# Fitting a minibinder to a Bacteroidota xylanase/chitin deacetylase

A tryptophan on a surface loop is the landmark of this site on a putative xylanase/chitin deacetylase from Bacteroidota. The binder that covers it is a helical miniprotein of 81 residues.

Target sequence: MKPTTIPAFLRMFYPSLLWQMPEGNKRLYLTFDDGPNPEVTPVVLDLLKSYSAHATFFCVGDNVRKYPETYKQVLSHGHLTGNHSYNHLNGWKTSLNTYYENVVSTKQYIDSEWFRPPYGRITPSQIQALKKEFKIVMWSVLSYDFDAETSQEQCINNVVSNLNDGAIIVFHDSRKAVKNMLPALEATLKEGIARGFSFERLDK

Starting binder: MVSIDELSVKEKALFLFLVNYGDPETQRKARQILREPDGANDKGFTRLDRLFILAFEYIEASDDSAFSAFVRTFREVLRRA

Structure prediction before any mutation:
């Protein structure tokens, strides 16, 4: 079973993190974790452009270092970028000092005040330290596009049945996820537009 | 070692949840966390961090009844605070 109670537990304990955007504007907020990827990210950018959609990309610092031209493409297409640590750290396995220094130093590659913890794994002390410099972004809808046991049809349903006003939706622009991510992303764009939503960056 | 009465509200909610509803291994880990000095682990995690991670792991591995038990425990701790 894919847990829906984990977001509820973490949200109950840390309601001040960004779980969803305000309702009332008919906006959906697509987010992509783990990029840039020179094989996958450009395909996502083209698809978003064809639907006049904008999104937020939580990039890994090491990937930006390796693929700066792909990162520049994300920016040039009008998207917001966010910090996803330098090397995809697990906060439950990383000391406060190492975690803080890793995330803050990643600003040399990703000049952003938006941070999403990899795996959604962050400790109370890490939250207290990072919230002074970052808006810590969680999610309301997880596609599970990365999961080998989730079918394309299930991945589509995970998102499309949960298109609520203000939803923050997680996809991954990675090789592992692309097979499930692209069909789910296109279904989401089509259905969201049909229902009268626009797709916006987190800072709008 | 820290007594229950010395715990913060969040620590107390997590601890009581873990010892009243956790499996035997989870209960042992929760009690061990209270026996150790704050910040005296390999990662430098606080007591709150350690209780939080343990509770999160337990709920993640469990069914919806675990989360419901946490909600009830948290509300009870708040009512008495």
């Amino acid at each position: 079973m894919k847990p829906t109670t984990i977001p509820a537990f973490l949200r109950m304990f840390y309601p001040s993190l960004l779980w969803q955007m305000p309702e009332g504007n008919k906006r959906l907020y697509l987010t992509f974790d783990d990029g840039p990827n020179p094989e996958v990210t450009p395909v996502v950018l083209d698809l978003l452009k064809s639907y006049s959609a904008h999104a937020t990309f939580f990039c890994v610092g090491d990937n930006v270092r390796k693929y700066p031209e792909t990162y520049k493409q994300v920016l040039s297409h009008g998207h917001l970028t966010g910090n996803h640590s330098y090397n995809h750290l697990n906060g439950w396995k990383t000391s406060l000092n190492t975690y803080y220094e890793n995330v803050v130093s990643t600003k040399q590659y990703i000049d952003s005040e938006w941070f999403r913890p990899p795996y959604g794994r962050i400790t109370p002390s890490q939250i207290q330290a990072l919230k002074k410099e970052f808006k810590i972004v969680m999610w309301s809808v997880l596609s599970y596009d990365f999961d080998a046991e989730t079918s394309q049809e299930q991945c589509i349903n995970n998102v499309v049945s949960n298109l609520n006003d203000g939803a923050i939706i997680v996809f991954h622009d990675s090789r592992k996820a692309v097979k499930n991510m692209l069909p789910a992303l296109e279904a989401t764009l089509k259905e969201g537009i049909a229902r009268g939503f626009s797709f916006e960056r987190l800072d709008k | 070692m820290v007594s229950i009465d010395e715990l913060s509200v969040k620590e107390k909610a997590l601890f009581l949840f873990l010892v009243n509803y956790g499996d035997p291994e989870t209960q042992r880990k929760a009690r061990q966390i209270l026996r150790e000095p704050d910040g005296a682990n390999d990662k430098g995690f606080t007591r709150l961090d350690r209780l939080f991670i343990l509770a999160f792991e337990y709920i993640e591995a469990s069914d919806d009844s675990a989360f419901s038990a946490f909600v009830r425990t948290f509300r009870e701790v708040l009512r008495r605070a």

All structures and effects here come from computation, and none from experiment.

At the start, binder helix 3 runs across the target's tryptophan, W92, and its R121 to S125 stretch, while helices 1 and 4 meet a hydrophobic target helix bearing F9, M12 and F13. Each candidate is made from the running best and compared with it. Substituted residues always belong to the binder, and the partners they contact belong to the target.

## Around the tryptophan loop

The first candidate is I53->S + V71->Y. I53 in helix 3 rests against target W92 and T123, and V71 in helix 4 against M12. The pair is predicted to impair binding severely. Y71 still reaches M12, but S53 has no stable partner, so the likely cost is the loss of a nonpolar surface beside the tryptophan ring.

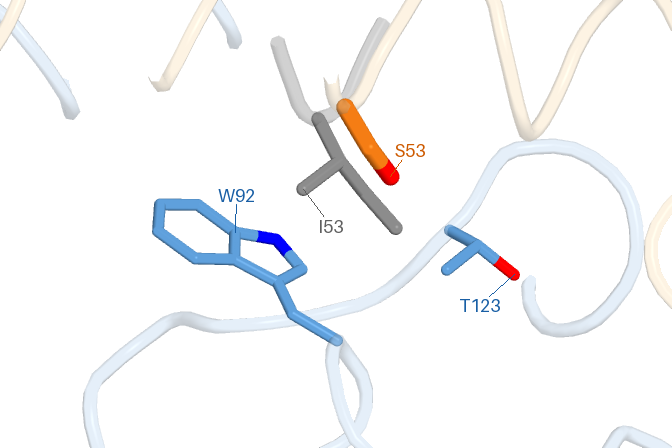
I53->S beside target W92 and T123, with the old side chain gray, the new one orange and target residues blue. Only one of the repeated predictions is pictured each time, with dashes for its possible hydrogen bonds; the text follows the consensus of the predictions, so the two can differ.

Next comes K43->M + I53->V + F67->L. Loop residue K43 only grazes target S95 and L96, I53 meets W92 and T123, and F67 in helix 4 covers T5, A8 and F9. This set is predicted to improve binding and becomes the running best. M43 lies along target K93 and T94, V53 keeps W92, and L67 keeps the phenylalanine's partners. The added loop contact is a plausible cause, though no substitution is tested alone.

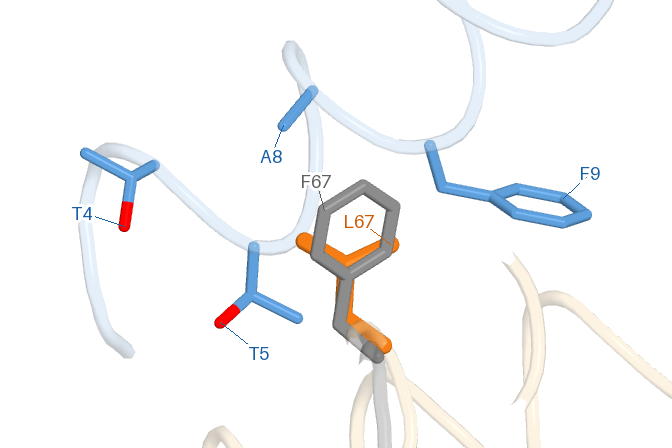
F67->L with target T4, T5, A8 and F9.

## Along helix 3

L48->A + D49->E + E60->R changes residues with distinct jobs: L48 touches target F13 and P124, D49 sits against T123 and hydrogen-bonds to the backbone and side chain of S125, and E60 contacts I6 and forms a salt bridge with R121. The result is predicted to be strongly deleterious. A48 loses its partners, E49 touches P124 without the hydrogen bonds, and R60 puts a positive charge near target R121. Any of these could contribute.

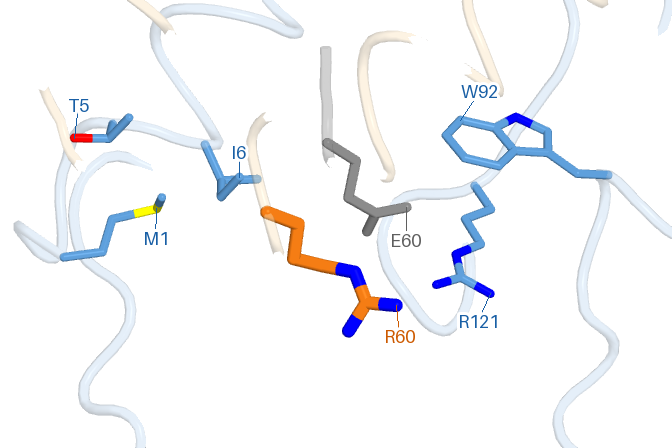
E60->R among target M1, T5, I6, W92 and R121.

L48->F + E57->W + E60->K again replaces the leucine at target F13 and P124 and the glutamate paired with R121, along with E57, which leans on W92. It is predicted to diminish binding greatly. Both new aromatics retain their predecessors' partners, so suspicion falls on K60, which turns an attraction to target R121 into a likely repulsion.

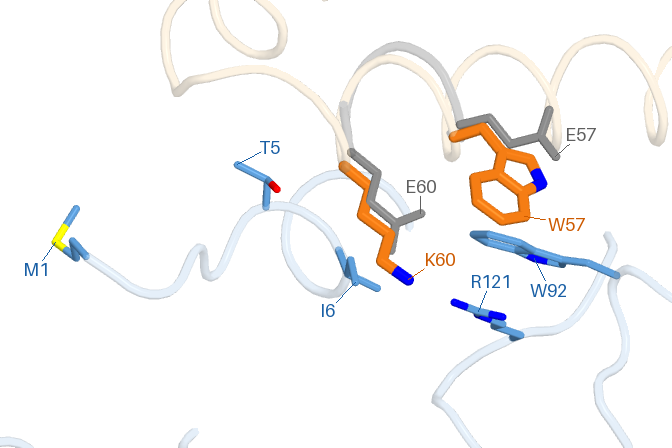
E60->K and E57->W near target I6, W92 and R121.

In L48->R + F56->V, the outgoing leucine contacts target F13 and P124, and the phenylalanine contacts I6, F9 and W92. The change is predicted to be harmful. R48 holds only P124, while V56 keeps the same neighbors. A charged side chain may suit target F13 poorly, or valine may fill its space less fully.

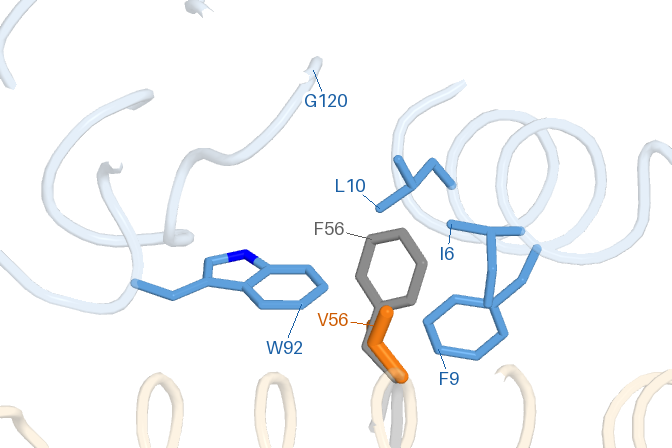
F56->V with target I6, F9, L10, W92 and G120.

D49->L + E57->A + V71->L alters the hydrogen-bonding partner of target S125 and residues touching W92 and M12, respectively. The candidate is predicted to be very harmful, and it cannot be placed reliably on the target. There are no new contacts to interpret, although a leucine side chain cannot accept the hydrogen bonds that aspartate does.

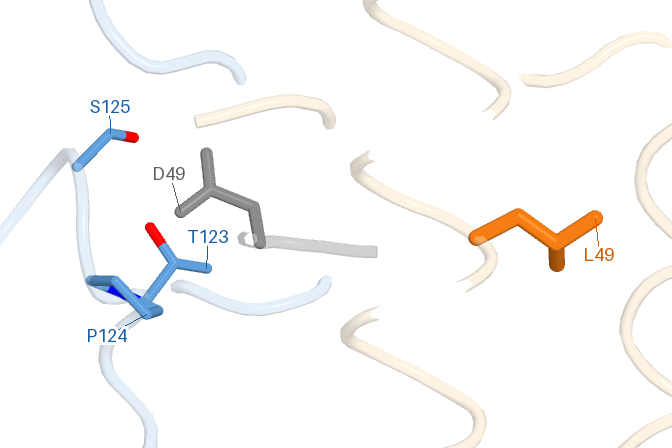
D49->L, overlaid on the earlier design's pose, with target T123, P124 and S125.

With V53->I + A55->I + E60->D, the starting contacts are V53 on target W92, A55 just brushing F9, and E60 on I6 and R121. These substitutions are predicted to impair binding sharply. I53 regains target T123 and I55 finds no lasting partner, while D60 loses the salt bridge and scarcely reaches I6. Aspartate keeps the charge but is a methylene shorter, which suggests that reach matters too.

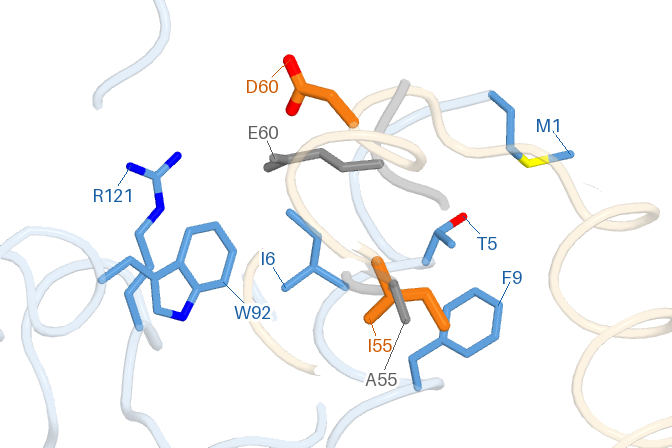
E60->D and A55->I with target I6, F9, W92 and R121.

F52->L + F56->M + V71->A trims the hydrophobic face. F52 contacts target F9, L10, F13 and P124, F56 contacts I6, F9 and W92, and V71 contacts M12. Together they are predicted to boost binding, and all three are carried forward. L52 retains F13 and P124, M56 adds L10, A71 still meets M12, and binder E60 now also touches target W92. Smaller or more flexible side chains may let the surfaces settle together, but the individual shares are unknown.

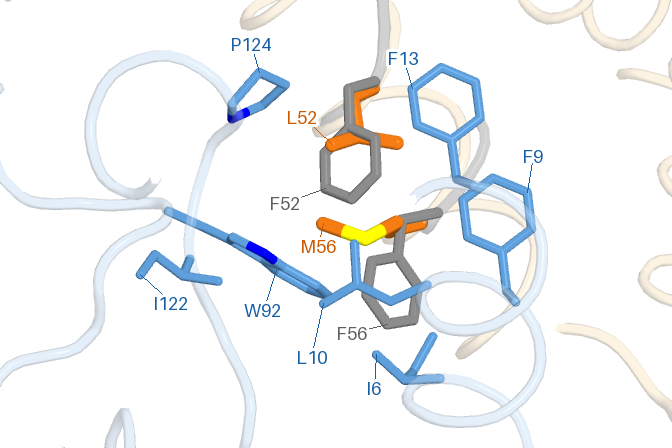
F52->L and F56->M against target I6, F9, L10, F13, W92 and P124.

## The loop before helix 3 and its neighbors

In F45->Q + F70->A, loop residue F45 starts against target W92, T94 and T123, and F70 of helix 4 against F9 and F13. The pair is predicted to be deleterious. The binder shifts, with Q45 hydrogen-bonding to the backbone of target W92 and A70 keeping only F9. The new polar bond apparently does not repay the lost aromatic packing.

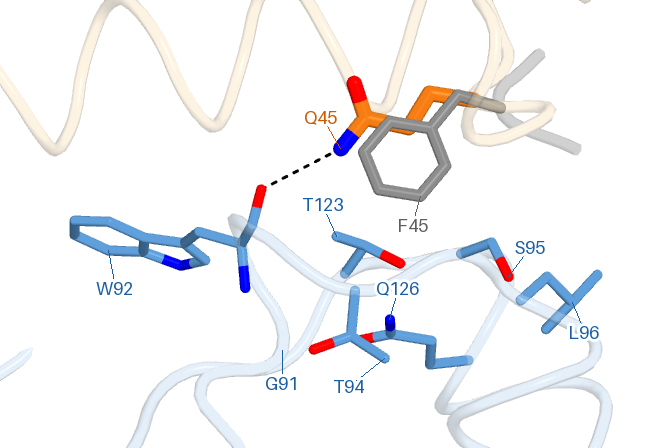
F45->Q near target G91, W92, T94 and T123.

M43->V + A55->K follows. In the running best, M43 stretches along target K93, T94 and S95 and makes a main-chain hydrogen bond with L96, while A55 is at the fringe of F9. This candidate is predicted to diminish binding markedly. V43 only skims the target loop, and although K55 reaches F9, binder L67 and A71 lose F9 and M12, respectively. A short, branched valine probably cannot follow the loop as methionine does.

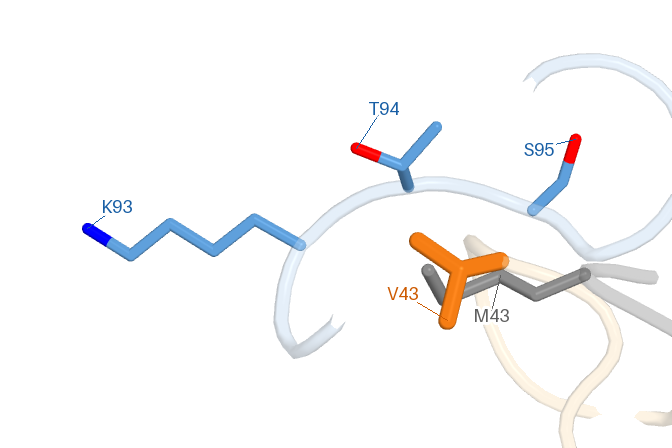
M43->V alongside target K93, T94 and S95.

K10->P + D49->S + E60->K replaces a helix 1 lysine touching target F13, the aspartate bonded to S125 and the glutamate paired with R121. It is predicted to be highly deleterious, and no dependable binding mode emerges. Proline may disturb the helix, serine may fall short of target S125, and lysine would face a like charge, but these explanations rest on chemistry alone.

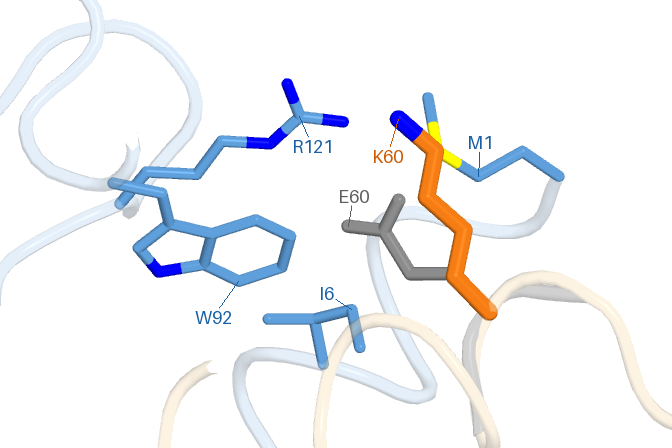
E60->K, superimposed on the earlier design's pose, with target M1, I6, W92 and R121.

## Around target F13 and P124

I4->V + L48->Y pairs a residue near the binder's N terminus, which has no regular target contact, with the leucine on target F13 and P124. The combination is predicted to be beneficial and becomes the running best. V4 stays out of the interface. Y48 keeps both partners and hydrogen-bonds to the backbone of F13, while binder K10 and S62 gain bonds to the backbone of target M12 and M1, respectively. Tyrosine is the likelier contributor, since it offers both a ring and a hydroxyl, though it is not tested alone.

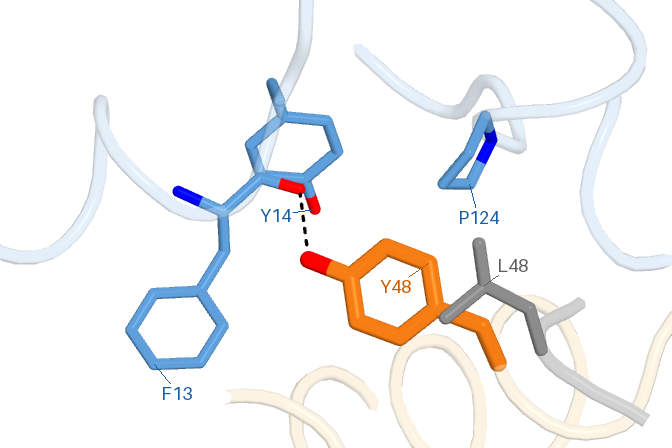
L48->Y with target F13, Y14 and P124.

F45->P + T46->H + Y48->W changes that tyrosine, the phenylalanine on target W92, T94 and T123, and a loop threonine that grazes S125. The trio is predicted to impair binding heavily. W48 keeps F13 and P124 but bonds to target Y14 instead. P45 has no stable contact, the binder moves, and its M43 leaves target K93 and T94. Proline may reshape the loop as well as removing its aromatic anchor.

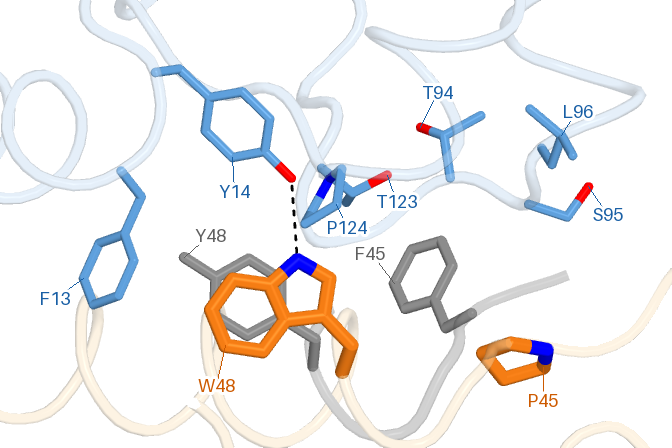
Y48->W and F45->P with target F13, Y14, T94, T123 and P124.

In G44->I + E60->V + F74->M, loop residue G44 is marginally in touch with target L96 and S125, E60 engages W92 and R121, and F74 in helix 4 covers F9, M12 and F13. This is predicted to be severely harmful. V60 cannot form the salt bridge, M74 loses F9, and I44 holds nothing, while neighboring binder M43 loses its bond to target L96. The damage is plausibly spread over several sites.

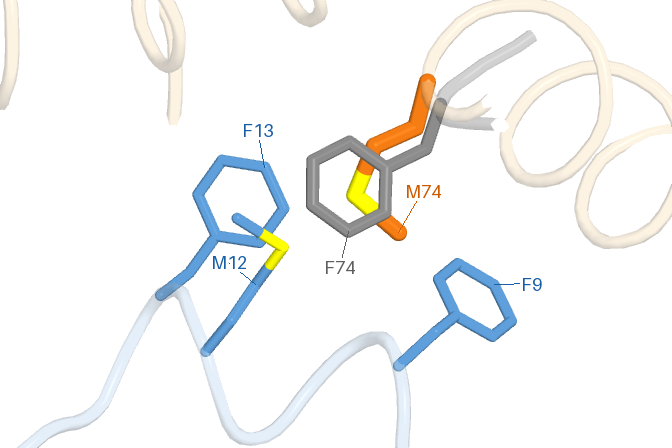
F74->M facing target F9, M12 and F13.

Y48->F + E57->R + A71->P acts on the tyrosine bonded to target F13, a glutamate that now touches W92 and pairs with K93, and an alanine now against F9. It is predicted to diminish binding. All three positions keep their nonpolar contacts, but F48 lacks the hydrogen bond and R57 the salt bridge. Those losses may explain the result, along with possible strain from proline in helix 4.

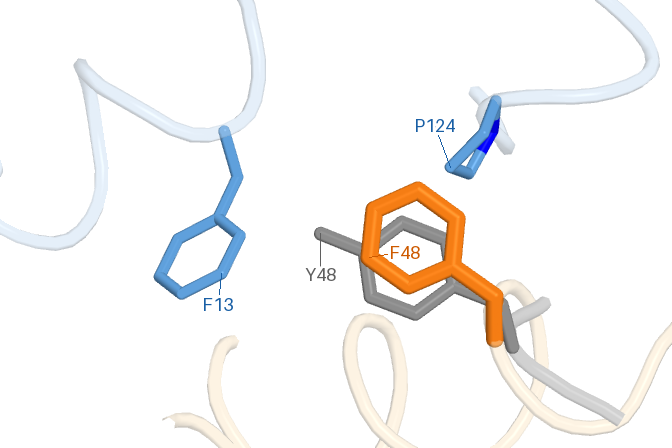
Y48->F next to target F13 and P124.

## Target S125 and the N-terminal segment

D49->F + D63->E + F70->N replaces the aspartate at target T123 and S125, a loop residue glancing off M1, and the ring on F9, L10 and F13. The set is predicted to impair binding drastically, and its placement on the target is uncertain. A reasonable guess is a double mismatch, with a hydrophobic ring at a polar site and an amide at a greasy one.

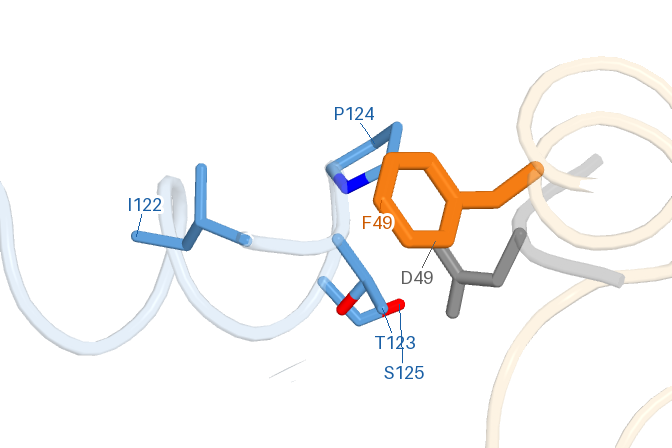
D49->F, laid over the earlier design's pose, with target I122, T123, P124 and S125.

D49->E + D63->T + L67->K changes the same aspartates, at target S125 and M1, plus the leucine nestled among M1, P7, F9 and L10. It is predicted to be strongly deleterious. Here E49 preserves the S125 hydrogen bonds, but T63 and K67 make no lasting contact, and binder K10, Y48 and S62 lose their bonds to the target backbone. A charge at the hydrophobic position 67 is a likely cause, although the longer glutamate could also displace the binder.

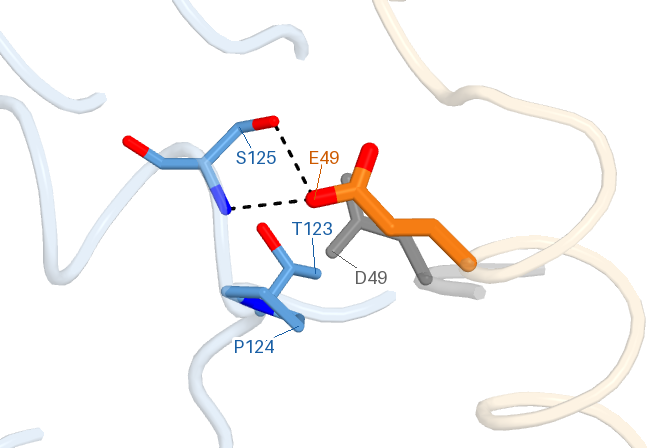
D49->E at target T123, P124 and S125.

G44->S + L67->R alters the glycine at the edge of target L96 and S125 and the leucine on M1, P7, F9 and L10. The pair is predicted to diminish binding greatly. S44 has no firm partner, R67 merely brushes target T5, and binder K10 and Y48 again lose their hydrogen bonds. As with lysine, a charged side chain seems ill suited to this nonpolar patch.

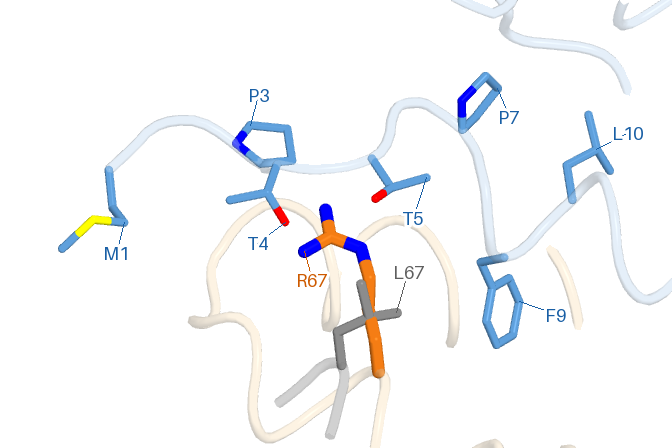
L67->R with target M1, T5, P7, F9 and L10.

## The interface as a whole

The best design overall carries I4->V + K43->M + L48->Y + F52->L + I53->V + F56->M + F67->L + V71->A. Together these substitutions are predicted to improve binding greatly over the start, and the interface is modelled with confidence.

Final binder: MVSVDELSVKEKALFLFLVNYGDPETQRKARQILREPDGANDMGFTRYDRLLVLAMEYIEASDDSALSAFARTFREVLRRA

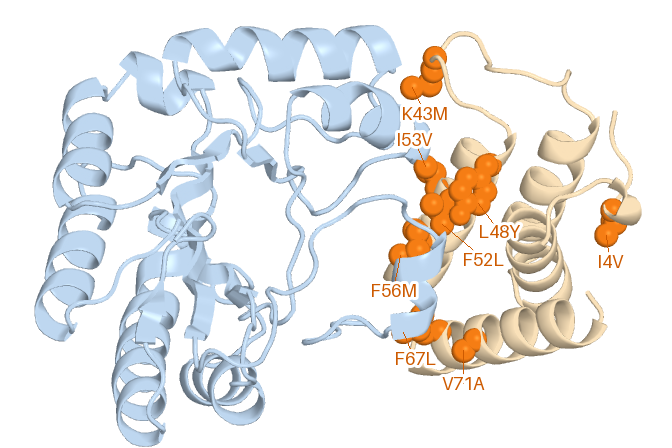
The final complex, with the target pale blue, the binder pale orange and side chains that differ from the start as orange spheres.

The predictions favor a hydrophobic binder face with a few well-placed polar anchors. Around target W92, that means an aromatic at binder position 45, a compact nonpolar residue at 53 and a flexible one such as methionine at 56, with another methionine at 43 following the target loop. Against the target's F9 to F13 helix, they favor leucine at 67 and phenylalanines at 70 and 74. Bulk is not needed everywhere, since leucine serves at 52 and alanine at 71.

The favored polar anchors are binder D49 for target S125, a full-length glutamate at 60 for target R121, and tyrosine at 48 for the backbone of target F13, with binder E57 adding a salt bridge to target K93. Because every candidate combines substitutions, these preferences are inferences, best supported at the repeatedly varied positions. The predictions argue against a positive or shortened side chain at 60, replacing the aspartate at 49, a positive charge at 67, small or polar replacements at 45 and 70, and proline in the contacting helices or loop.